# Editing a minibinder against an Archaeoglobus veneficus CARDB protein

The target is a CARDB domain-containing protein from Archaeoglobus veneficus.

Target sequence: MENLQLIAESIRFSNPVPSPGEKVRIEAKISNADEEPCSFVAVFYWAPEIIMSPQQAAMYATPEYEIHRQDVELRGRESISISFEWEAKEGFKCVFFYAK

Starting binder: SNGIILIQLPFVDPELGGKPFAATLVFEPGSTKPVRVKVEAFDEDDDITEKELIAATIRILRRELEENPNMSPEVRASYLIVIAVLEELLNQ

This is the structural model for those sequences.
């Protein structure tokens, strides 16, 4: 159950209620709760609706809604902070993240 | 197909003085029920308890259900699952 042990601890926004076109800094903390090292691609997306399930998220997991992606390698029990800027889009309601 | 999915939802609730907070939902691959739900203020503020934030989240989600009667059955079910998890957290 290797993927079960990756934890996105937090996602923080410099402004959680941005105006369209506003530059927002997003910082995500990701931890490997497993003793084994892991590698994945962290991919972040935004969505114009409230999302309550992976099925809903999948509708927006496309290049149009992609914000940022980054290769990640974590040792056992290691944490990393990923930080990037995003120009907020009209209708923004949430951000979601995959470890692929 | 994919690994863990995290969804973060920033909210603002006038009943909490308009202060922003966020709900974070974490799913395992293939799951429709979150393995973790977390609600926290963006700013550390001793005036608002975790239970107050959870209650506000439930209010917001129930309002979304009421205001969107054409919501698909699958999406409606996902809201109810998350609300149930939040209600459990309120009751310890």
């Amino acid at each position: 159950m290797e993927n079960l042990q990756l934890i996105a601890e937090s996602i923080r926004f410099s402004n959680p209620v941005p105006s369209p076109g506003e530059k927002v800094r997003i910082e995500a903390k990701i931890s490997n709760a497993d003793e084994e090292p892991c590698s994945f691609v962290a991919v972040f997306y935004w969505a114009p609706e409230i999302i309550m399930s992976p099925q809903q998220a999948a509708m927006y997991a496309t290049p149009e809604y992609e914000i940022h992606r980054q290769d990640v390698e974590l040792r056992g029990r290691e944490s990393i902070s990923i930080s990037f800027e995003w120009e907020a889009k009209e209708g923004f309601k949430c951000v979601f993240f995959y470890a692929k | 197909s994919n690994g863990i999915i995290l969804i973060q939802l920033p909210f603002v609730d006038p009943e909490l003085g308009g202060k922003p907070f966020a709900a974070t939902l974490v799913f395992e691959p293939g799951s429709t029920k979150p393995v973790r739900v977390k609600v926290e203020a963006f700013d550390e503020d001793d005036d608002i308890t975790e239970k107050e934030l959870i209650a506000a989240t439930i209010r917001i989600l129930r309002r979304e259900l009421e205001e969107n009667p054409n919501m698909s059955p699958e999406v409606r079910a996902s809201y109810l699952i998350v609300i149930a998890v939040l209600e459990e957290l309120l009751n310890q």

All structures and outcomes here come from computed predictions of the interface, not from measurements.

## 1. L6A

Leu6, on the binder's first strand, pairs its backbone with target Phe97 and packs against target Ala8, Ile11 and Phe97. Against the target, L6A makes for a better predicted binder, and this variant becomes the template, the design on which further edits are built and judged. Ala6 keeps only the Phe97 interactions, while binder Pro10 gains target Cys94. A smaller side chain may let the paired strands settle together more comfortably.

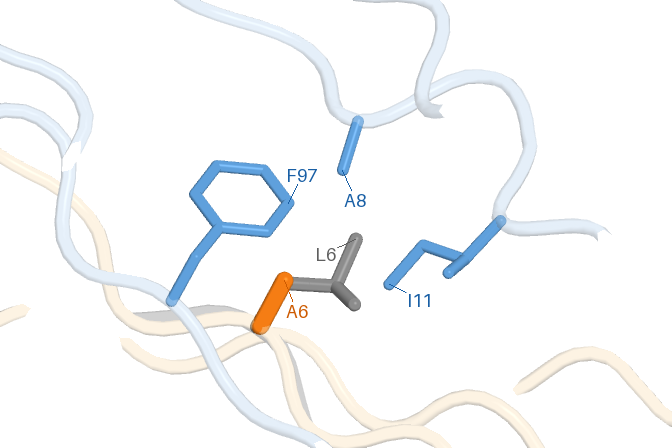
L6A, with the old side chain in gray, the new one in orange, and target Ala8, Ile11 and Phe97 in blue. Throughout, dashed lines are the polar contacts of just the one model drawn; a bond that most other predictions lack is treated as absent in the text.

## 2. I5P, F42R and Y79F

Binder Ile5 touches target Pro54 and Tyr98, loop residue Phe42 covers target Arg12, Phe13 and Pro16, and Tyr79, on the second helix, meets target Met52. In this variant, predicted recognition is far poorer than in the template.

Pro5 touches target Phe97 instead, and binder Ile4 loses its backbone hydrogen bond to target Ala99. Arg42 bonds to the target's Phe13 backbone but packs only against Pro16, while Phe79 adds target Ile50. Proline plausibly distorts the pairing strand, though no edit is isolated.

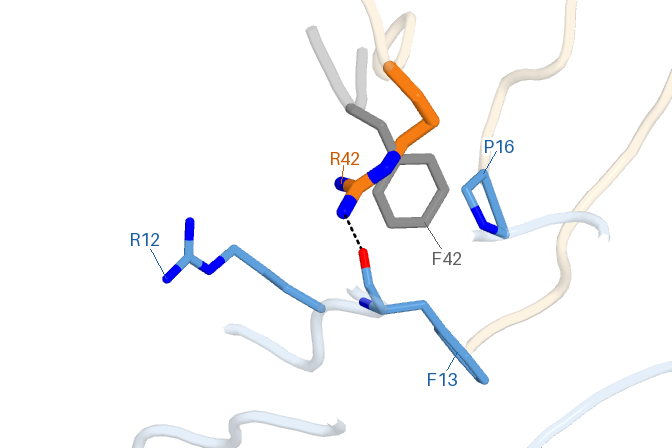
F42R beside target Arg12, Phe13 and Pro16.

## 3. Q8E, E28R and K38R

Binder Gln8 lies against target Ile11 and Phe13, bonding to the Ile11 backbone. Loop residue Glu28 touches target Leu4 near the like-charged Glu2, and Lys38, on the third strand, grazes target Glu9. Our model suggests that these edits enhance recognition, and all three join the template.

Glu8 keeps its packing but loses the Ile11 bond. Arg28 forms a salt bridge with target Glu2 and bonds to the Asn3 backbone, and Arg38 bonds to the target's Glu9 backbone. Relief of charge repulsion may help, but the credit belongs to the set.

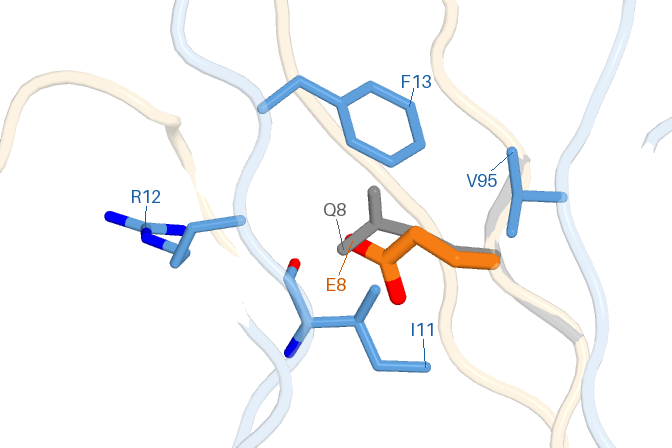
Q8E beside target Ile11, Arg12, Phe13 and Val95.

## 4. Y79F

This edit removes the hydroxyl from binder Tyr79, which rests on target Met52. Under Y79F, interaction with the target is expected to be essentially unaffected, so the template stays. Phe79 holds Met52 and adds target Ile50, while binder Ala41 and Phe42 lose backbone bonds to target Arg12. The hydroxyl appears dispensable.

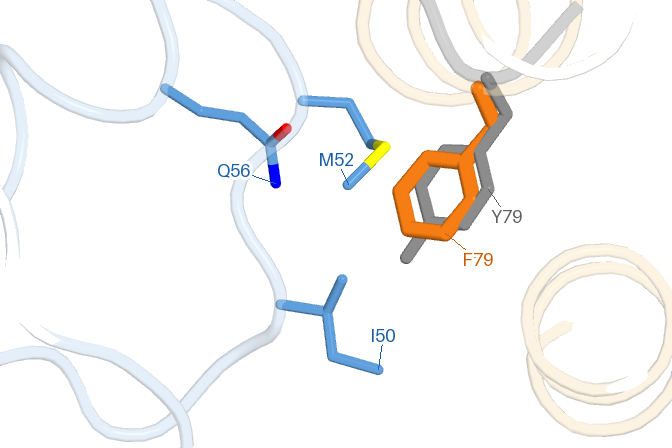
Y79F beside target Ile50, Met52 and Gln56.

## 5. P10R, V35L and L61Q

Binder Pro10 sits among target Phe13, Pro16 and Phe92, Val35 touches target Glu2 and Leu4, and Leu61, on the first helix, meets target Met52. Together the edits make for a worse predicted binder and are dropped.

Arg10 bonds to the backbone of target Pro16 and Lys93, but Leu35 has no lasting contact and Gln61 only brushes Met52. Binder Leu9 and Phe11 also let go of target Ile50. The new polar contacts probably fail to repay the lost hydrophobic packing.

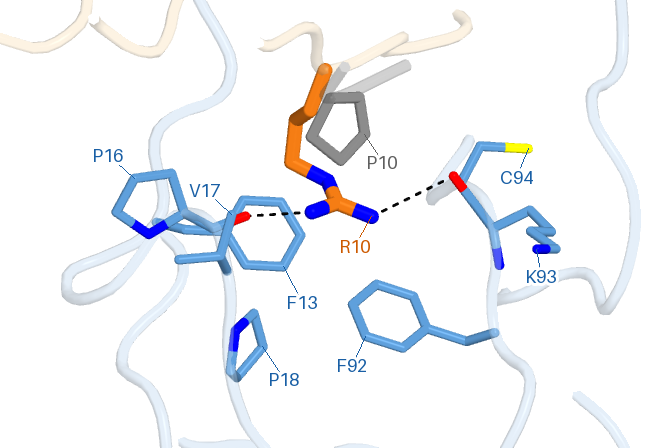
P10R beside target Phe13, Pro16, Phe92 and Lys93.

## 6. E40Q

Glu40, on the binder's third strand, forms a salt bridge with target Arg12. In the E40Q variant, predicted recognition is about equal to that of the template, which is retained. Gln40 hardly reaches Arg12, suggesting that the bridge contributes little, as is common where water competes for the charges.

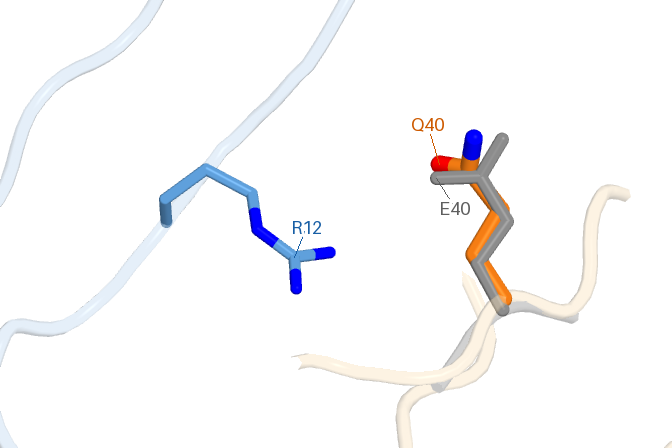
E40Q beside target Arg12.

## 7. P14E

Binder Pro14 lies in a loop with no persistent target contact. Our model suggests that P14E does not appreciably affect recognition, and it is not carried forward. Glu14 finds no partner either, presumably because the position lies outside the interface.

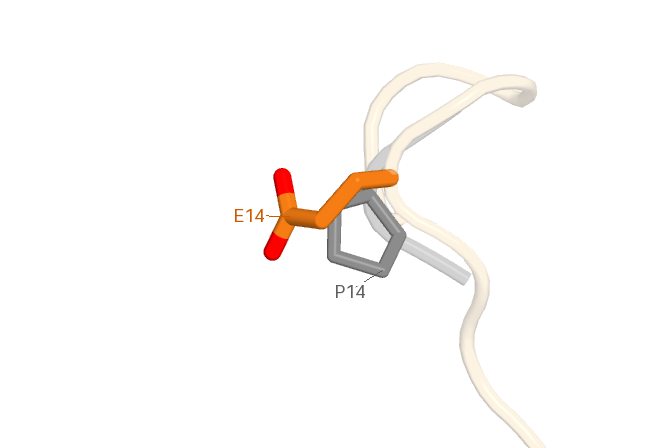
P14E, with no target residue near enough to draw.

## 8. E8G

Binder Glu8 leans on target Ile11 and Phe13 and pairs its backbone with Val95. Under E8G, interaction is predicted to be largely unaffected, and the template keeps Glu8. Glycine preserves the pairing but loses the packing, while binder Thr24 reaches target Ser10 and Ile11, and binder Val26 reaches target Ala8. These neighbours may compensate for the missing side chain.

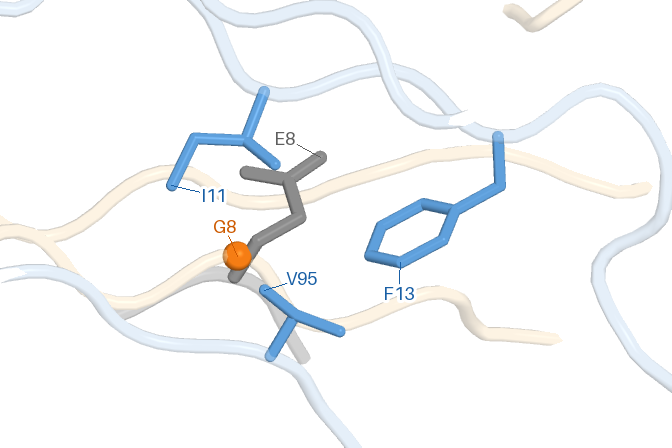
E8G beside target Ile11, Phe13 and Val95.

## 9. E40L

Here binder Glu40, the salt-bridge partner of target Arg12, becomes hydrophobic. E40L makes for an essentially unchanged binder in the prediction, and the template stands. Leu40 only skims Arg12, which, like the glutamine result, suggests that this charge pair is optional.

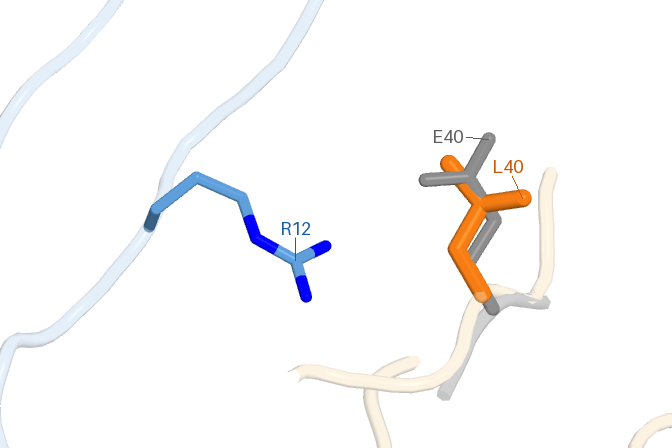
E40L beside target Arg12.

## 10. L9V

Leu9, on the binder's first strand, contacts target Ile50, Met52 and Cys94. In the L9V variant, computed recognition roughly matches the template's, so leucine stays. Val9 keeps Ile50 and Cys94 but falls short of Met52, and binder Phe11 loses Ile50. The shorter aliphatic group apparently fills enough of the site.

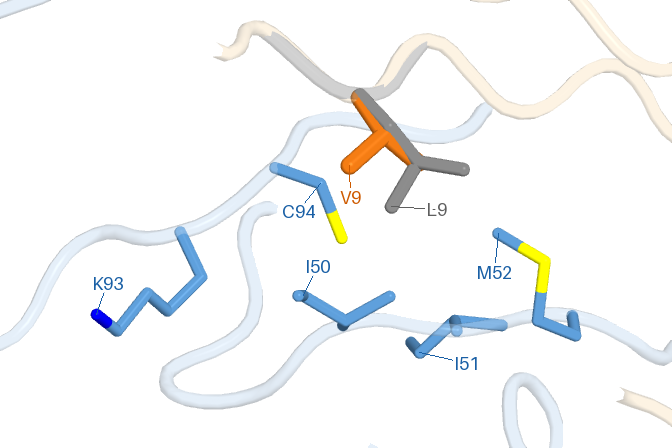
L9V beside target Ile50, Met52 and Cys94.

## 11. I7L, E40D and Y79E

Binder Ile7 packs against target Ile51 and Phe96, Glu40 pairs with target Arg12, and Tyr79 covers target Met52. Our model suggests that these edits severely hinder recognition, and none is kept.

Leu7 retains its partners and adds target Met52 and Ser53, Asp40 disengages, and Glu79 still touches Met52. Binder Leu9 loses target Ile50 and Cys94. A carboxylate against this hydrophobic patch is a likely cost, although altered packing at position 7 could also contribute.

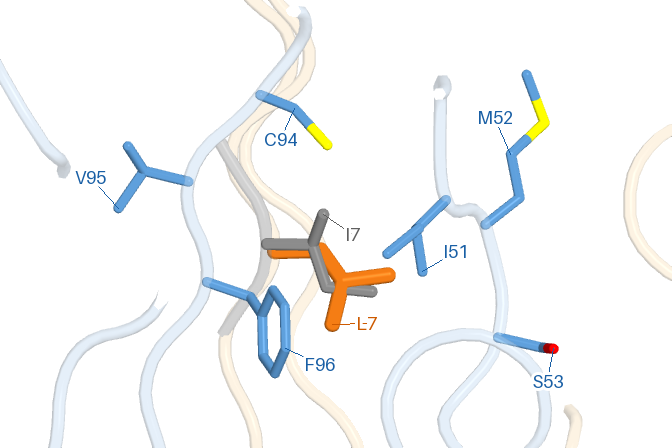
I7L beside target Ile51, Met52, Ser53 and Phe96.

## 12. Y79A

This edit removes the ring of binder Tyr79, which lies against target Met52. Under Y79A, interaction is predicted to be disfavoured, so tyrosine remains. Ala79 still touches Met52, but binder Phe11 loses target Ile50, and contacts with target Glu2 and Arg12 thin out. Since phenylalanine is tolerated, a large hydrophobic side chain probably matters here.

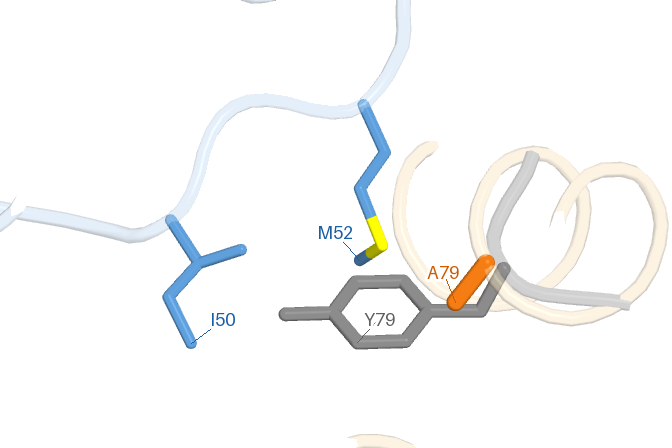
Y79A beside target Ile50 and Met52.

## 13. V82I

Binder Val82, a helical turn beyond Tyr79, also contacts target Met52. V82I makes for a binder of much the same predicted quality and is not adopted. Ile82 keeps that contact, so there seems to be room for the extra carbon but little to gain from it.

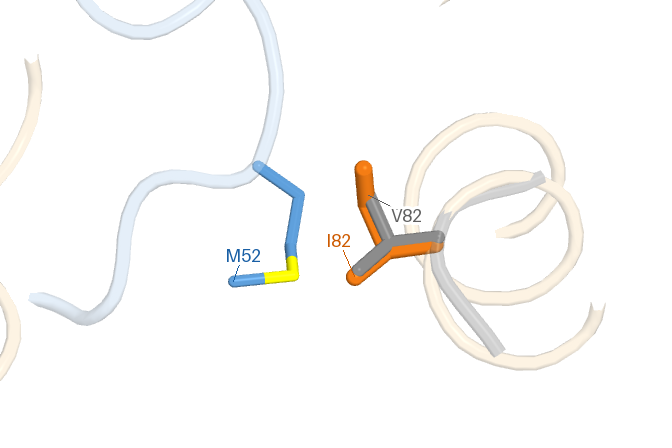
V82I beside target Met52.

## 14. I5N, R28T and V82I

Binder Ile5 rests on target Pro54 and Tyr98, Arg28 engages target Glu2, Asn3 and Leu4, and Val82 meets target Met52. In this variant, modelled recognition is poorer than in the template, which stands.

Asn5 touches and hydrogen-bonds to Tyr98 but loses Pro54, Thr28 keeps only Leu4, and Ile82 stays on Met52. V82I is neutral alone, so suspicion falls on the polar group at position 5, the threonine at 28, or both.

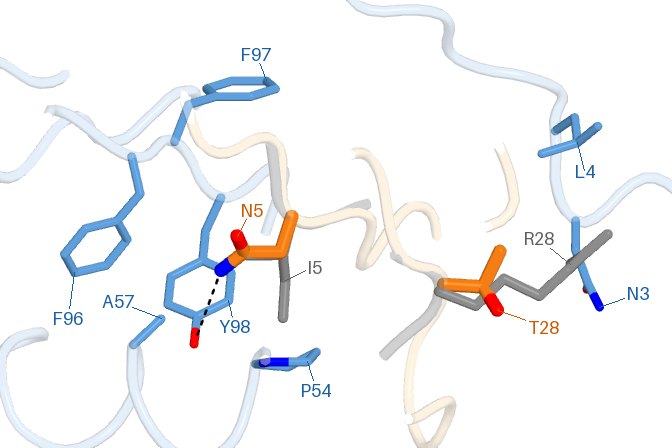
I5N and R28T with target Asn3, Leu4, Pro54 and Tyr98.

## 15. L9V, S31T and F42Y

Binder Leu9 touches target Ile50, Met52 and Cys94, and loop residue Ser31 grazes target Pro54 and Gln55. Binder Phe42 covers target Arg12, Phe13 and Pro16. With these edits, interaction is expected to be about the same, and the template is unchanged.

Val9 again loses Met52, and Thr31 stays peripheral. Tyr42 preserves the ring's packing, with a hydrogen bond to the Phe13 backbone replacing the one to Arg12. Either aromatic residue seems to suit this surface.

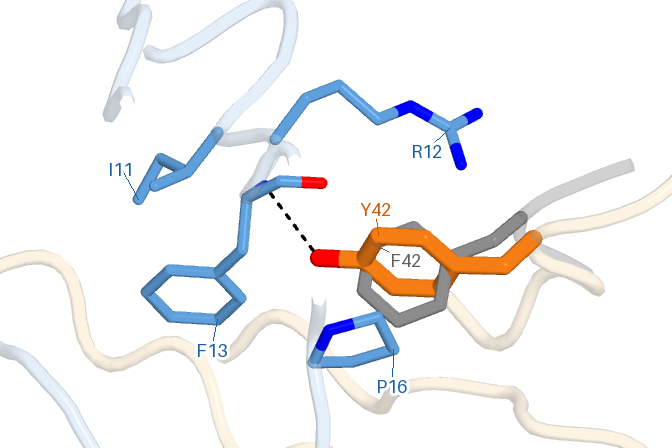
F42Y beside target Ile11, Arg12, Phe13 and Pro16.

## 16. I4V, Y79V and V82I

Binder Ile4 touches target Leu6 and pairs its backbone with Ala99, while binder Tyr79 and Val82 flank target Met52. These edits make for a far worse predicted binder and are discarded.

Val4 keeps the pairing but shifts to target Leu4, and binder Val35 loses target Glu2 and Leu4. Both helix positions still touch Met52. Losing the ring at 79 fits the alanine result, but the contacts do not clearly explain the larger drop.

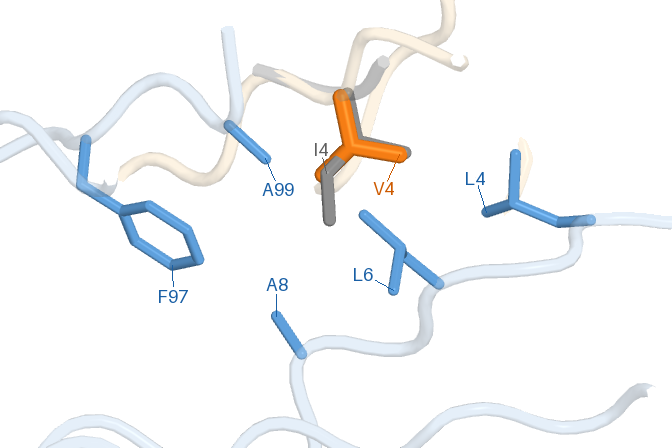
I4V beside target Leu4, Leu6 and Ala99.

## 17. R28H

Binder Arg28 forms a salt bridge with target Glu2, bonds to the Asn3 backbone and touches Leu4. Our model suggests that R28H has little effect on recognition, and arginine stays. His28 keeps only Leu4, so arginine's polar contacts look dispensable. Any benefit from the earlier E28R may have come from removing the acid.

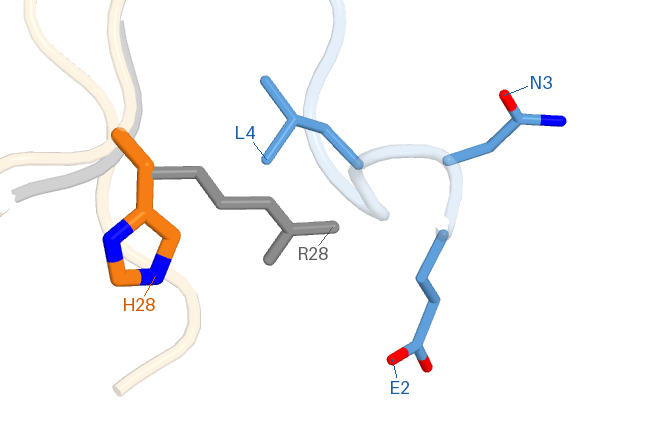
R28H beside target Glu2, Asn3 and Leu4.

## 18. L9F

Binder Leu9, lodged against target Ile50, Met52 and Cys94, becomes aromatic. Under L9F, interaction is predicted to be strongly disfavoured, and the edit is dropped. Phe9 keeps those partners and adds target Ile51, so the contacts alone do not explain the result. With valine tolerated, a reasonable inference is that the ring crowds a confined site.

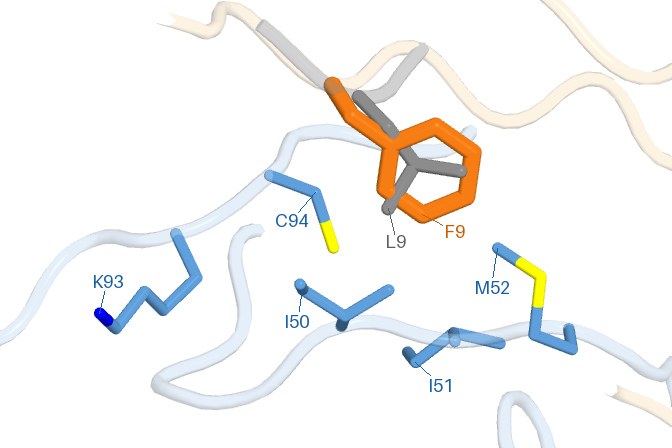
L9F beside target Ile50, Ile51, Met52 and Cys94.

## The final design and what the target wants

The best predicted design is variant 3, which carries L6A, Q8E, E28R and K38R and has a confidently modelled interface.

Final sequence: SNGIIAIELPFVDPELGGKPFAATLVFRPGSTKPVRVRVEAFDEDDDITEKELIAATIRILRRELEENPNMSPEVRASYLIVIAVLEELLNQ

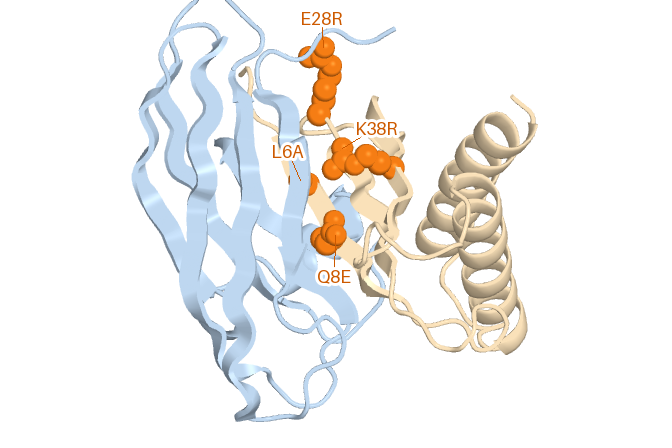
The final complex, with the target in pale blue, the binder in pale orange and the side chains that differ from the start as orange spheres.

The predictions favor a binder strand whose positions 4, 6 and 8 pair with the backbone of target Ala99, Phe97 and Val95. Along that strand, alanine does better than leucine at 6, position 8 can do without a side chain, and 9 accepts leucine or valine but not phenylalanine. Isoleucine at 4, 5 and 7 and proline at 10 are the safer choices, although their replacements appear only alongside other edits.

They also favor hydrophobic cover for target Ile50 and Met52, supplied by binder positions including 9, 11, 25, 27, 61, 79 and 82. Position 79 does best with an aromatic ring, and 82 takes valine or isoleucine. Phenylalanine or tyrosine at binder position 42 suits the target's Arg12, Phe13 and Pro16 surface.

The salt bridges from binder positions 28 and 40 each appear optional, though an acid near target Glu2 is probably best avoided. The clearest predicted hazards are excess bulk at 9 and loss of the ring at 79. Combined edits also caution against proline at 5 and polar groups on the hydrophobic patches.